# Reading a nanobody interface with a Cucumis proteinase inhibitor

The target is cysteine proteinase inhibitor 5-like, from Cucumis: MASDPVPGAGGYTPVKDPQSPHMKELAEWAVAEYNKKEGTHLRFVCILECESQIVEGVNYRFILKANDEKANEGNYEAIVWEKTWEDFKELVYFKQLLLSES

The starting binder is a nanobody: QVQLVESGGGLVQPGGSLRLSCAASGFSFDDDDVIFIGWFRQAPGQGLEAVAAISADASYTYYADSVKGRFTISRDNSKNTLYLQMNSLRAEDTAVYYCAAEIHVPDDPSTIKIYWGQGTLVTVSS

In silico complex, binder last:
Amino acid sequence: MASDPVPGAGGYTPVKDPQSPHMKELAEWAVAEYNKKEGTHLRFVCILECESQIVEGVNYRFILKANDEKANEGNYEAIVWEKTWEDFKELVYFKQLLLSES
Amino acid sequence: QVQLVESGGGLVQPGGSLRLSCAASGFSFDDDDVIFIGWFRQAPGQGLEAVAAISADASYTYYADSVKGRFTISRDNSKNTLYLQMNSLRAEDTAVYYCAAEIHVPDDPSTIKIYWGQGTLVTVSS
């Protein structure tokens, strides 16, 4: 049995307001950064889940929805490392979730 | 009304110990509005460094590599107080230490803000 990624496993806990302006800004930025890095053209749609983990700053883990160039909808996992006191962010992980392709 | 007040700084010899305290008001440490609570420091002429942090439910802690094994973050929810036990102190630990909390703003939970204490000076010198 594959271990489900449990919220809080390894320090992740649910964010109180996943749809806040700050969370949307980070999620949109994550998609844009992935596009820049990989040469893709995903269009951010919405956040499905958001969790945070304490590190030097915060890792925000998103499950988000985005459309590709052909309007195919997909679910993606993204992790953004943010240090708000430095106005710093970095995309540390981005991957399409195969089970959410339709 | 979120407020953080540090105490416990002072002058110590290298190898010595000190315990910092941070009394919080206007929120509870175990409130699900809390993202993290922790300690930062700023040495003279240096940028701000995160030292240690603890999640709202105390299930996770972070320590900077420079302090691992020497510093311990802890809290007492009945006193709404955060602690930093600093052992085996070194000259490079000299800094102003700040207590900080990143939380959802109580009156506007769509907004996240870091609240800071005033700082407490720790000097490690022979």

At the outset, the binder's CDR1 loop meets target K16, I54 and V58, CDR2 meets target G11, V55 and E56, and CDR3 reaches target P21 and H22 in a helix. Framework residues surround target W85.

Numbering is sequential along each chain, and residues belong to the binder unless marked as the target's. All structures and outcomes here come from computation and remain untested by experiment.

## Y62K + E102W + H104W + S110V

Y62 rests on target V55 and E56; in CDR3, E102 grazes target V58, Y60 and T84, while H104 and S110 meet target K16 and P21. What does replacing them do?

Prediction: The variant ranks worse than the start. It has no reliable pose, so contacts cannot explain why.

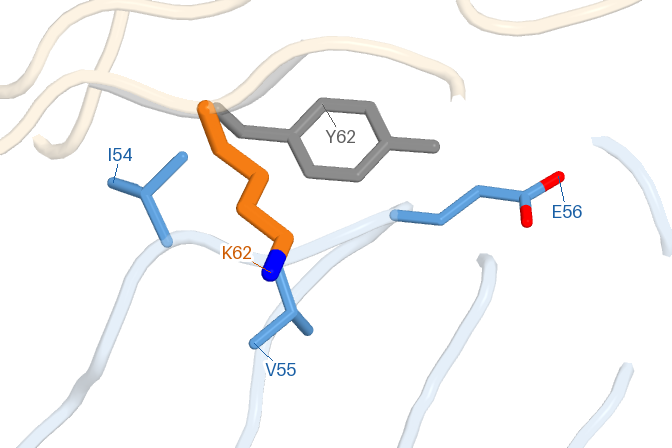
Y62K overlaid on the earlier pose, old side chain gray and new orange, with target I54, V55 and E56 in blue. In every panel, a dashed line is a polar contact in that particular model; the text counts only contacts that most of the models share.

## Y60F + E102N + S110G + I114A

Y60 in CDR2 touches target G11, and I114 in CDR3 brushes target T84 and W85. What if both shrink, along with E102 and S110?

Prediction: This ranks worse, with no dependable placement to suggest a cause.

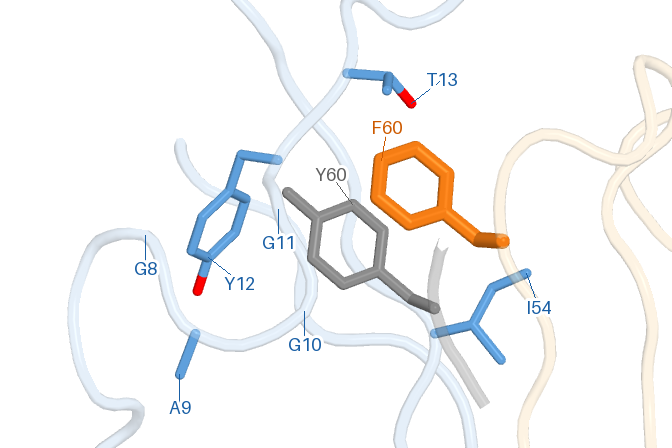
Y60F near target G11 and I54.

## F36P + E102V

F36 in CDR1 lies against target I54 and V58. How does proline fare there, with valine at 102?

Prediction: The pair is predicted to destabilize the complex. The pose is uncertain, but losing the ring may cost hydrophobic packing.

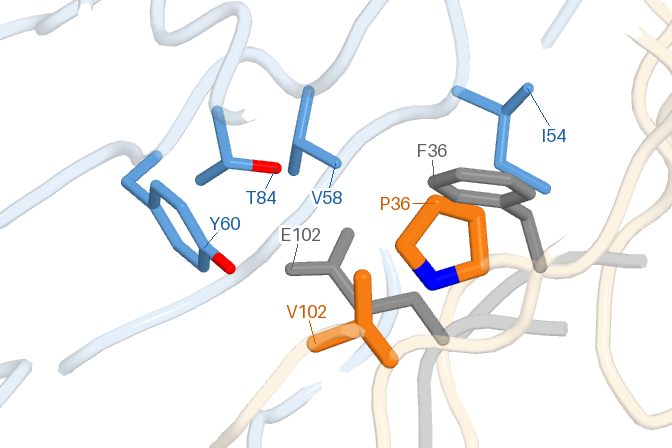
F36P + E102V with target I54, V58, Y60 and T84.

## Y62W + E102R

What if Y62, beside target V55 and E56, gains a larger ring while E102 reverses charge?

Prediction: The variant ranks worse, and its contacts are too uncertain to interpret.

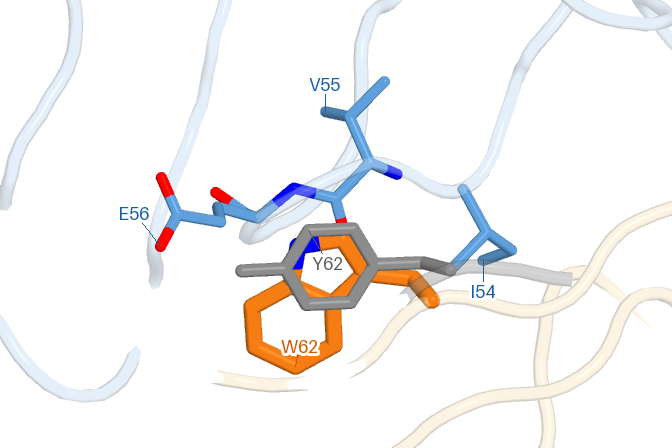
Y62W beside target I54, V55 and E56.

## F36T + E102H

What happens when threonine replaces the ring on target I54 and V58, and histidine replaces the acid near target T84?

Prediction: The ranking is worse and the pose unresolved. The start remains the current lead.

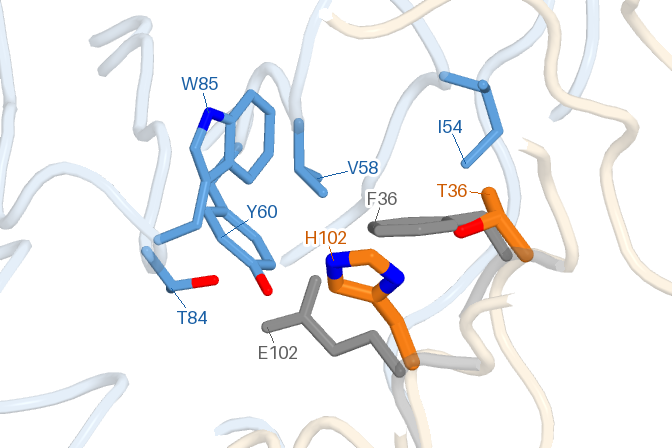
F36T + E102H overlaid on the earlier pose, near target I54, V58 and T84.

## Y60D + T111D

Y60 touches target G11, while T111 in CDR3 has no regular partner. What do aspartates do here?

Prediction: The variant ranks far better and becomes the current lead. D60 packs against target I54 and hydrogen-bonds to its backbone; D111 makes no lasting contact. A short acceptor plausibly suits that strand, though neither replacement is tested alone.

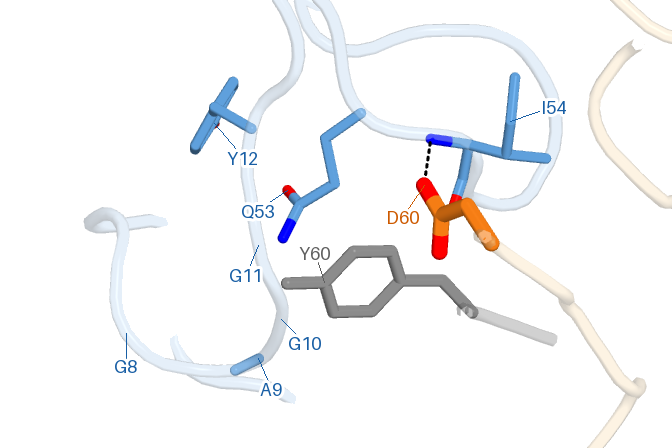
Y60D with target G11, Q53 and I54.

## D33E + I35F + F36D + Y62G

D33 forms a salt bridge with target K16, I35 skims target I54, V58 and Y60, and F36 and Y62 cover target I54 and its neighbors. What follows from replacing all four?

Prediction: The complex is predicted to be strongly destabilized, with no trustworthy pose. Removing two rings probably uncovers hydrophobic surface.

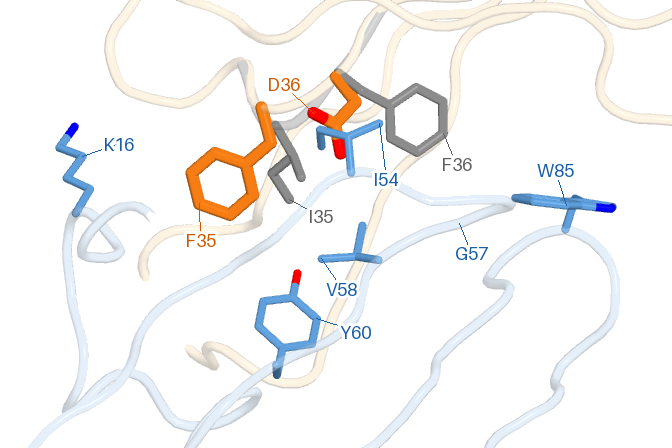
I35F + F36D overlaid on the earlier pose, near target I54, V58 and Y60.

## I35M + P109T

I35 lightly touches target I54, V58 and Y60, and P109 in CDR3 grazes target P21. How do methionine and threonine compare?

Prediction: The ranking is about level, so neither is kept. M35 settles against target V58 and Y60, F36 gains target W85, and T109 has no steady partner. Extra contacts need not add stability.

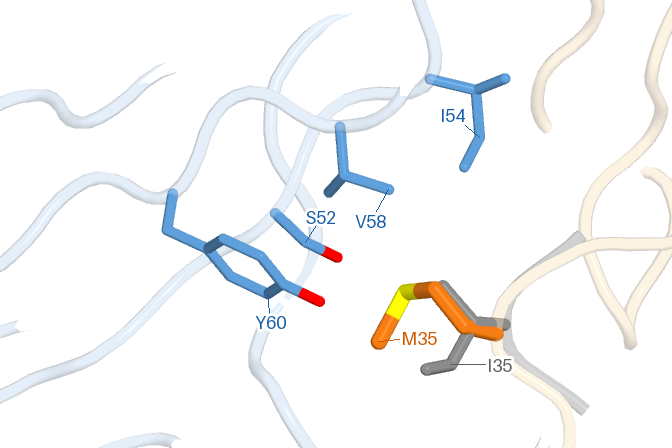
I35M near target I54, V58 and Y60.

## D32P + A53R + P109E + I112N

D32 pairs with target K16, I112 rests on target H22, and A53 and P109 brush target I54 and P21. How does this combination fare?

Prediction: It ranks far worse and cannot be placed reliably. Lost charge pairing or crowding by arginine could contribute.

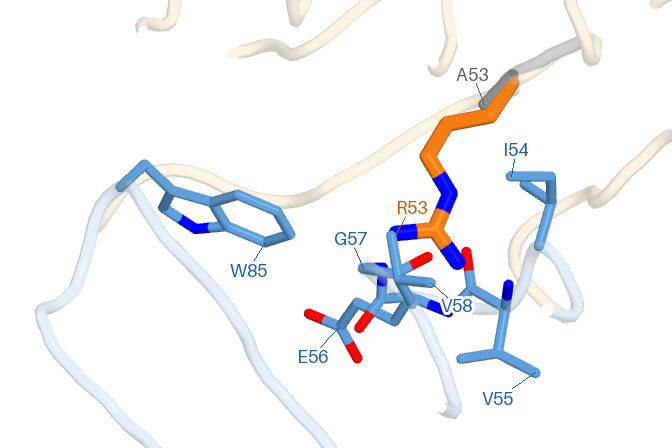
A53R overlaid on the earlier pose, near target I54, V58 and W85.

## D32Y + I35T + D60R + S110R

D32, D60 and S110 engage target K16, I54 and P21 respectively, while I35 skims target V58. What if all four change?

Prediction: The variant ranks far worse. The pose shifts, R60 lies on target G11, Y32 and R110 only graze target K16 and H22, and I114 loses its packing with target W85. Losing the salt bridge and backbone hydrogen bond likely hurts.

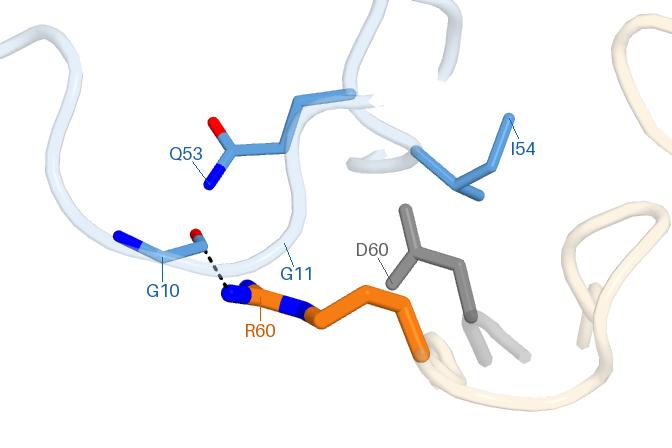
D60R near target G11 and I54.

## P106T + S110G

In CDR3, P106 has no steady partner and S110 touches target P21. What do threonine and glycine change?

Prediction: The ranking hardly moves, and the current lead stays. Neither new residue holds a contact, suggesting that serine's touch is dispensable.

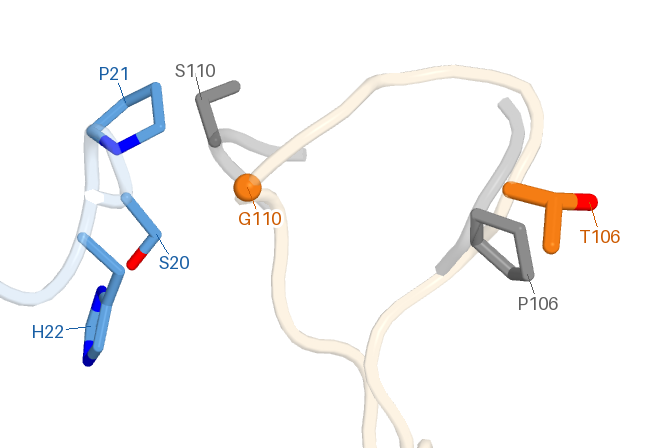
P106T + S110G with target S20, P21 and H22.

## H104F + I112L

In the current lead, H104 lacks a steady contact and I112 lies on target H22. How do phenylalanine and leucine fare?

Prediction: They are predicted to stabilize the complex and are carried forward. F104 meets target V15 and M23, L112 retains target H22, and I35 packs against target V58. E102 no longer sits close to target E82. Hydrophobic burial and reduced repulsion may both help.

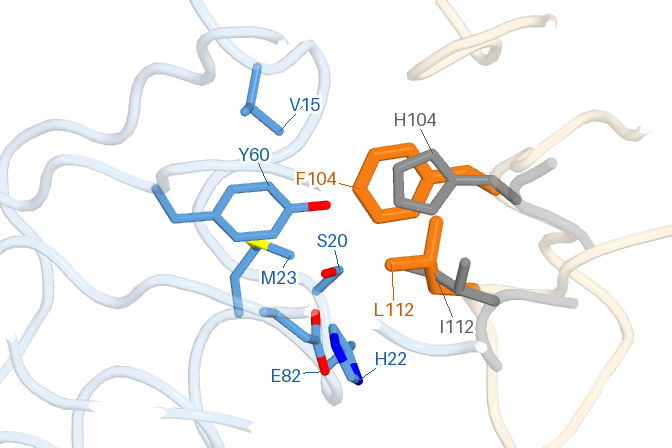
H104F + I112L with target V15, H22 and M23.

## F29I + S55N + I103A + D108G

S55 in CDR2 brushes target I54; F29 in CDR1 and I103 and D108 in CDR3 lack lasting target contacts. What does replacing them do?

Prediction: This variant ranks better and becomes the current lead. N55 packs against target I54 as D60 stops doing so, F104 loses target M23, and D111 loses a hydrogen bond to target S20. These mixed changes leave the gain unexplained.

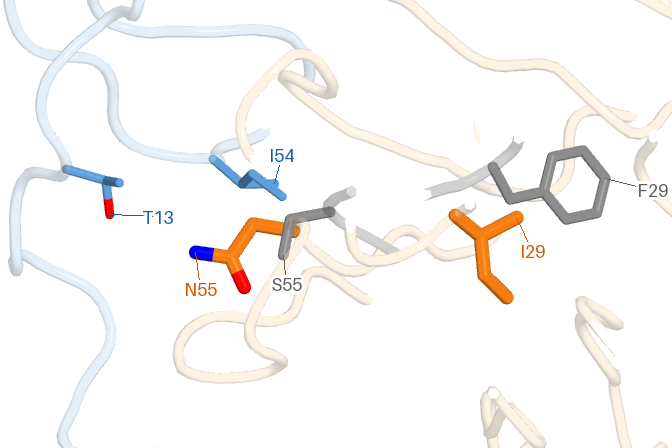
F29I + S55N with target T13 and I54.

## I54F + N55L + A58Y + D60Q

N55, D60 and, faintly, the binder's own I54 touch target I54, while A58 has no steady partner. What if this CDR2 stretch grows bulkier?

Prediction: It ranks far worse, without a credible pose. Glutamine may be too long to preserve aspartate's backbone bond.

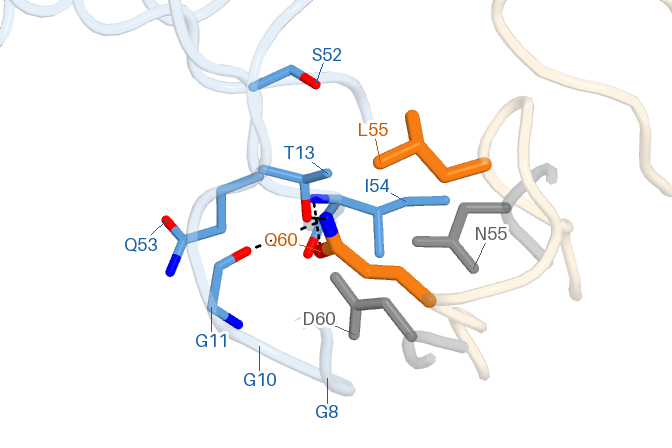
N55L + D60Q near target T13, Q53 and I54.

## D33W + I54V + E102V + D111Q

D33 pairs with target K16, E102 hydrogen-bonds to target T84, and D111 now bonds to the backbone of target H22. What if these acids become neutral and binder I54 shortens?

Prediction: Strong destabilization is expected. W33 touches target K16 without a salt bridge, V102 merely grazes target T84, and Q111 disengages. New packing between I114 and target T84 apparently cannot offset the polar losses.

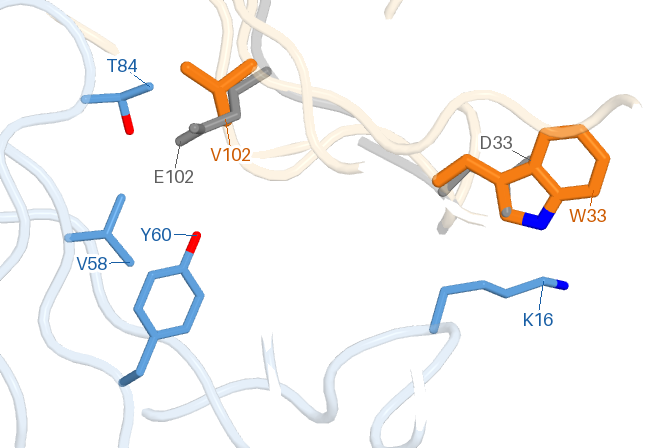
D33W + E102V with target K16 and T84.

## E102D + F104P

E102 bonds to target T84 while again near target E82, and F104 covers target V15, D17 and S20. How do a shorter acid and proline compare?

Prediction: They rank far worse. D102 only brushes target Y60 and T84, P104 loses contact, and D33 loses its salt bridge. Reach probably matters at both positions.

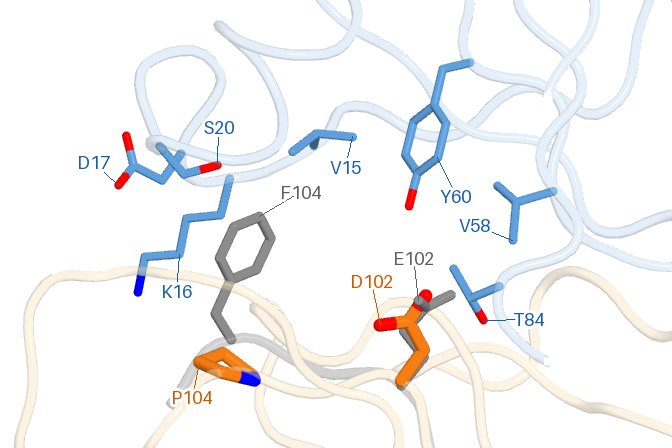
E102D + F104P with target V15, D17, S20 and T84.

## D33L + S59D + E102A + F104Y

D33, E102 and F104 engage target K16, T84 and V15 respectively, and S59 in CDR2 grazes target T13. What does this set do?

Prediction: It is predicted to destabilize the complex greatly. L33 and A102 disengage, Y104 just skims target S20 and M23, and I35 loses target V58. The missing acids could explain this, so tyrosine cannot be singled out.

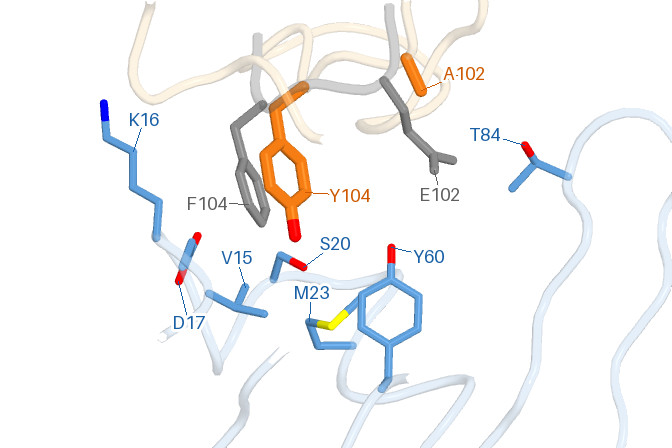
E102A + F104Y with target S20, M23 and T84.

## I35L + A53G

I35 rests on target V58, and A53 lightly touches target I54. What comes of moving one methyl group and deleting another?

Prediction: The variant ranks far worse, although L35 packs against target V58 and Y60 and G53 still grazes target I54. Contacts do not explain this; glycine might loosen CDR2.

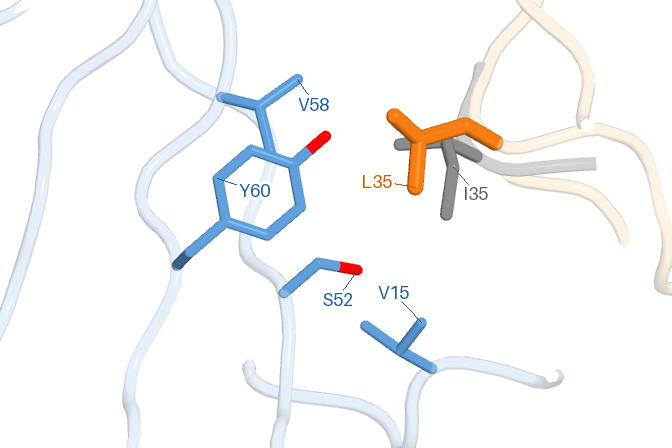
I35L near target V58 and Y60.

## N55S + S59Q

N55 lies against target I54, and S59 skims target T13. What if 55 returns to serine and 59 lengthens?

Prediction: The ranking is essentially unchanged, and the current lead stays. S55 only brushes target I54 and Q59 has no steady partner, suggesting that asparagine's packing contributes little.

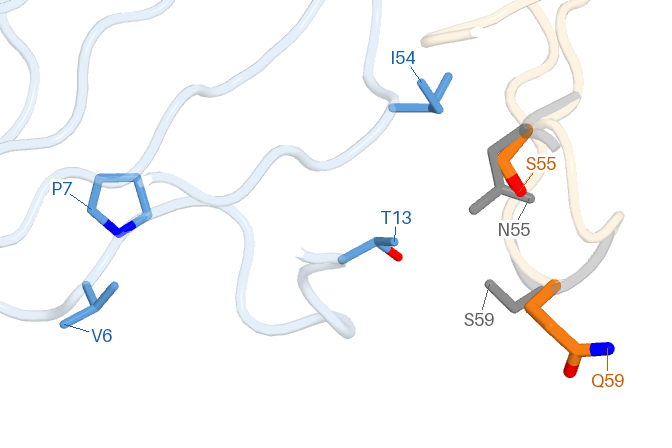
N55S + S59Q with target T13 and I54.

## The resulting design

The best design carries F29I + S55N + Y60D + I103A + H104F + D108G + T111D + I112L. It ranks far better than the start, with a confidently predicted interface.

Its sequence is: QVQLVESGGGLVQPGGSLRLSCAASGFSIDDDDVIFIGWFRQAPGQGLEAVAAINADASDTYYADSVKGRFTISRDNSKNTLYLQMNSLRAEDTAVYYCAAEAFVPDGPSDLKIYWGQGTLVTVSS

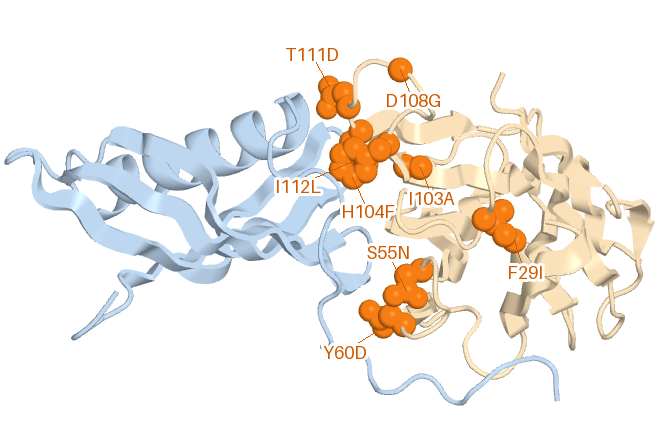
The final complex, target pale blue and binder pale orange, with side chains that differ from the start as orange spheres.

## What this target wants

The predictions favor hydrophobic cover: I35 and F36 on target V58, F36 also on target I54, and Y62 on target V55 and E56. Framework F40, L48, A50 and W116, never varied, surround target W85. In CDR3, the favored pairing is a nonpolar ring at 104 beside target V15 and leucine at 112 against target H22.

They also favor well-placed acids: D32 and D33 for target K16, D60 for the backbone of target I54, E102 for target T84, and D111 for the backbone of target H22. Every variant replacing E102 ranks worse, despite the like charge of nearby target E82.

Because replacements always come in groups, individual roles remain inferences. Positions 55, 59, 106, 109 and 110 appear to tolerate some change. The predictions disfavor removing the contacting acids, replacing the rings at 36 and 62, or putting long side chains at 60.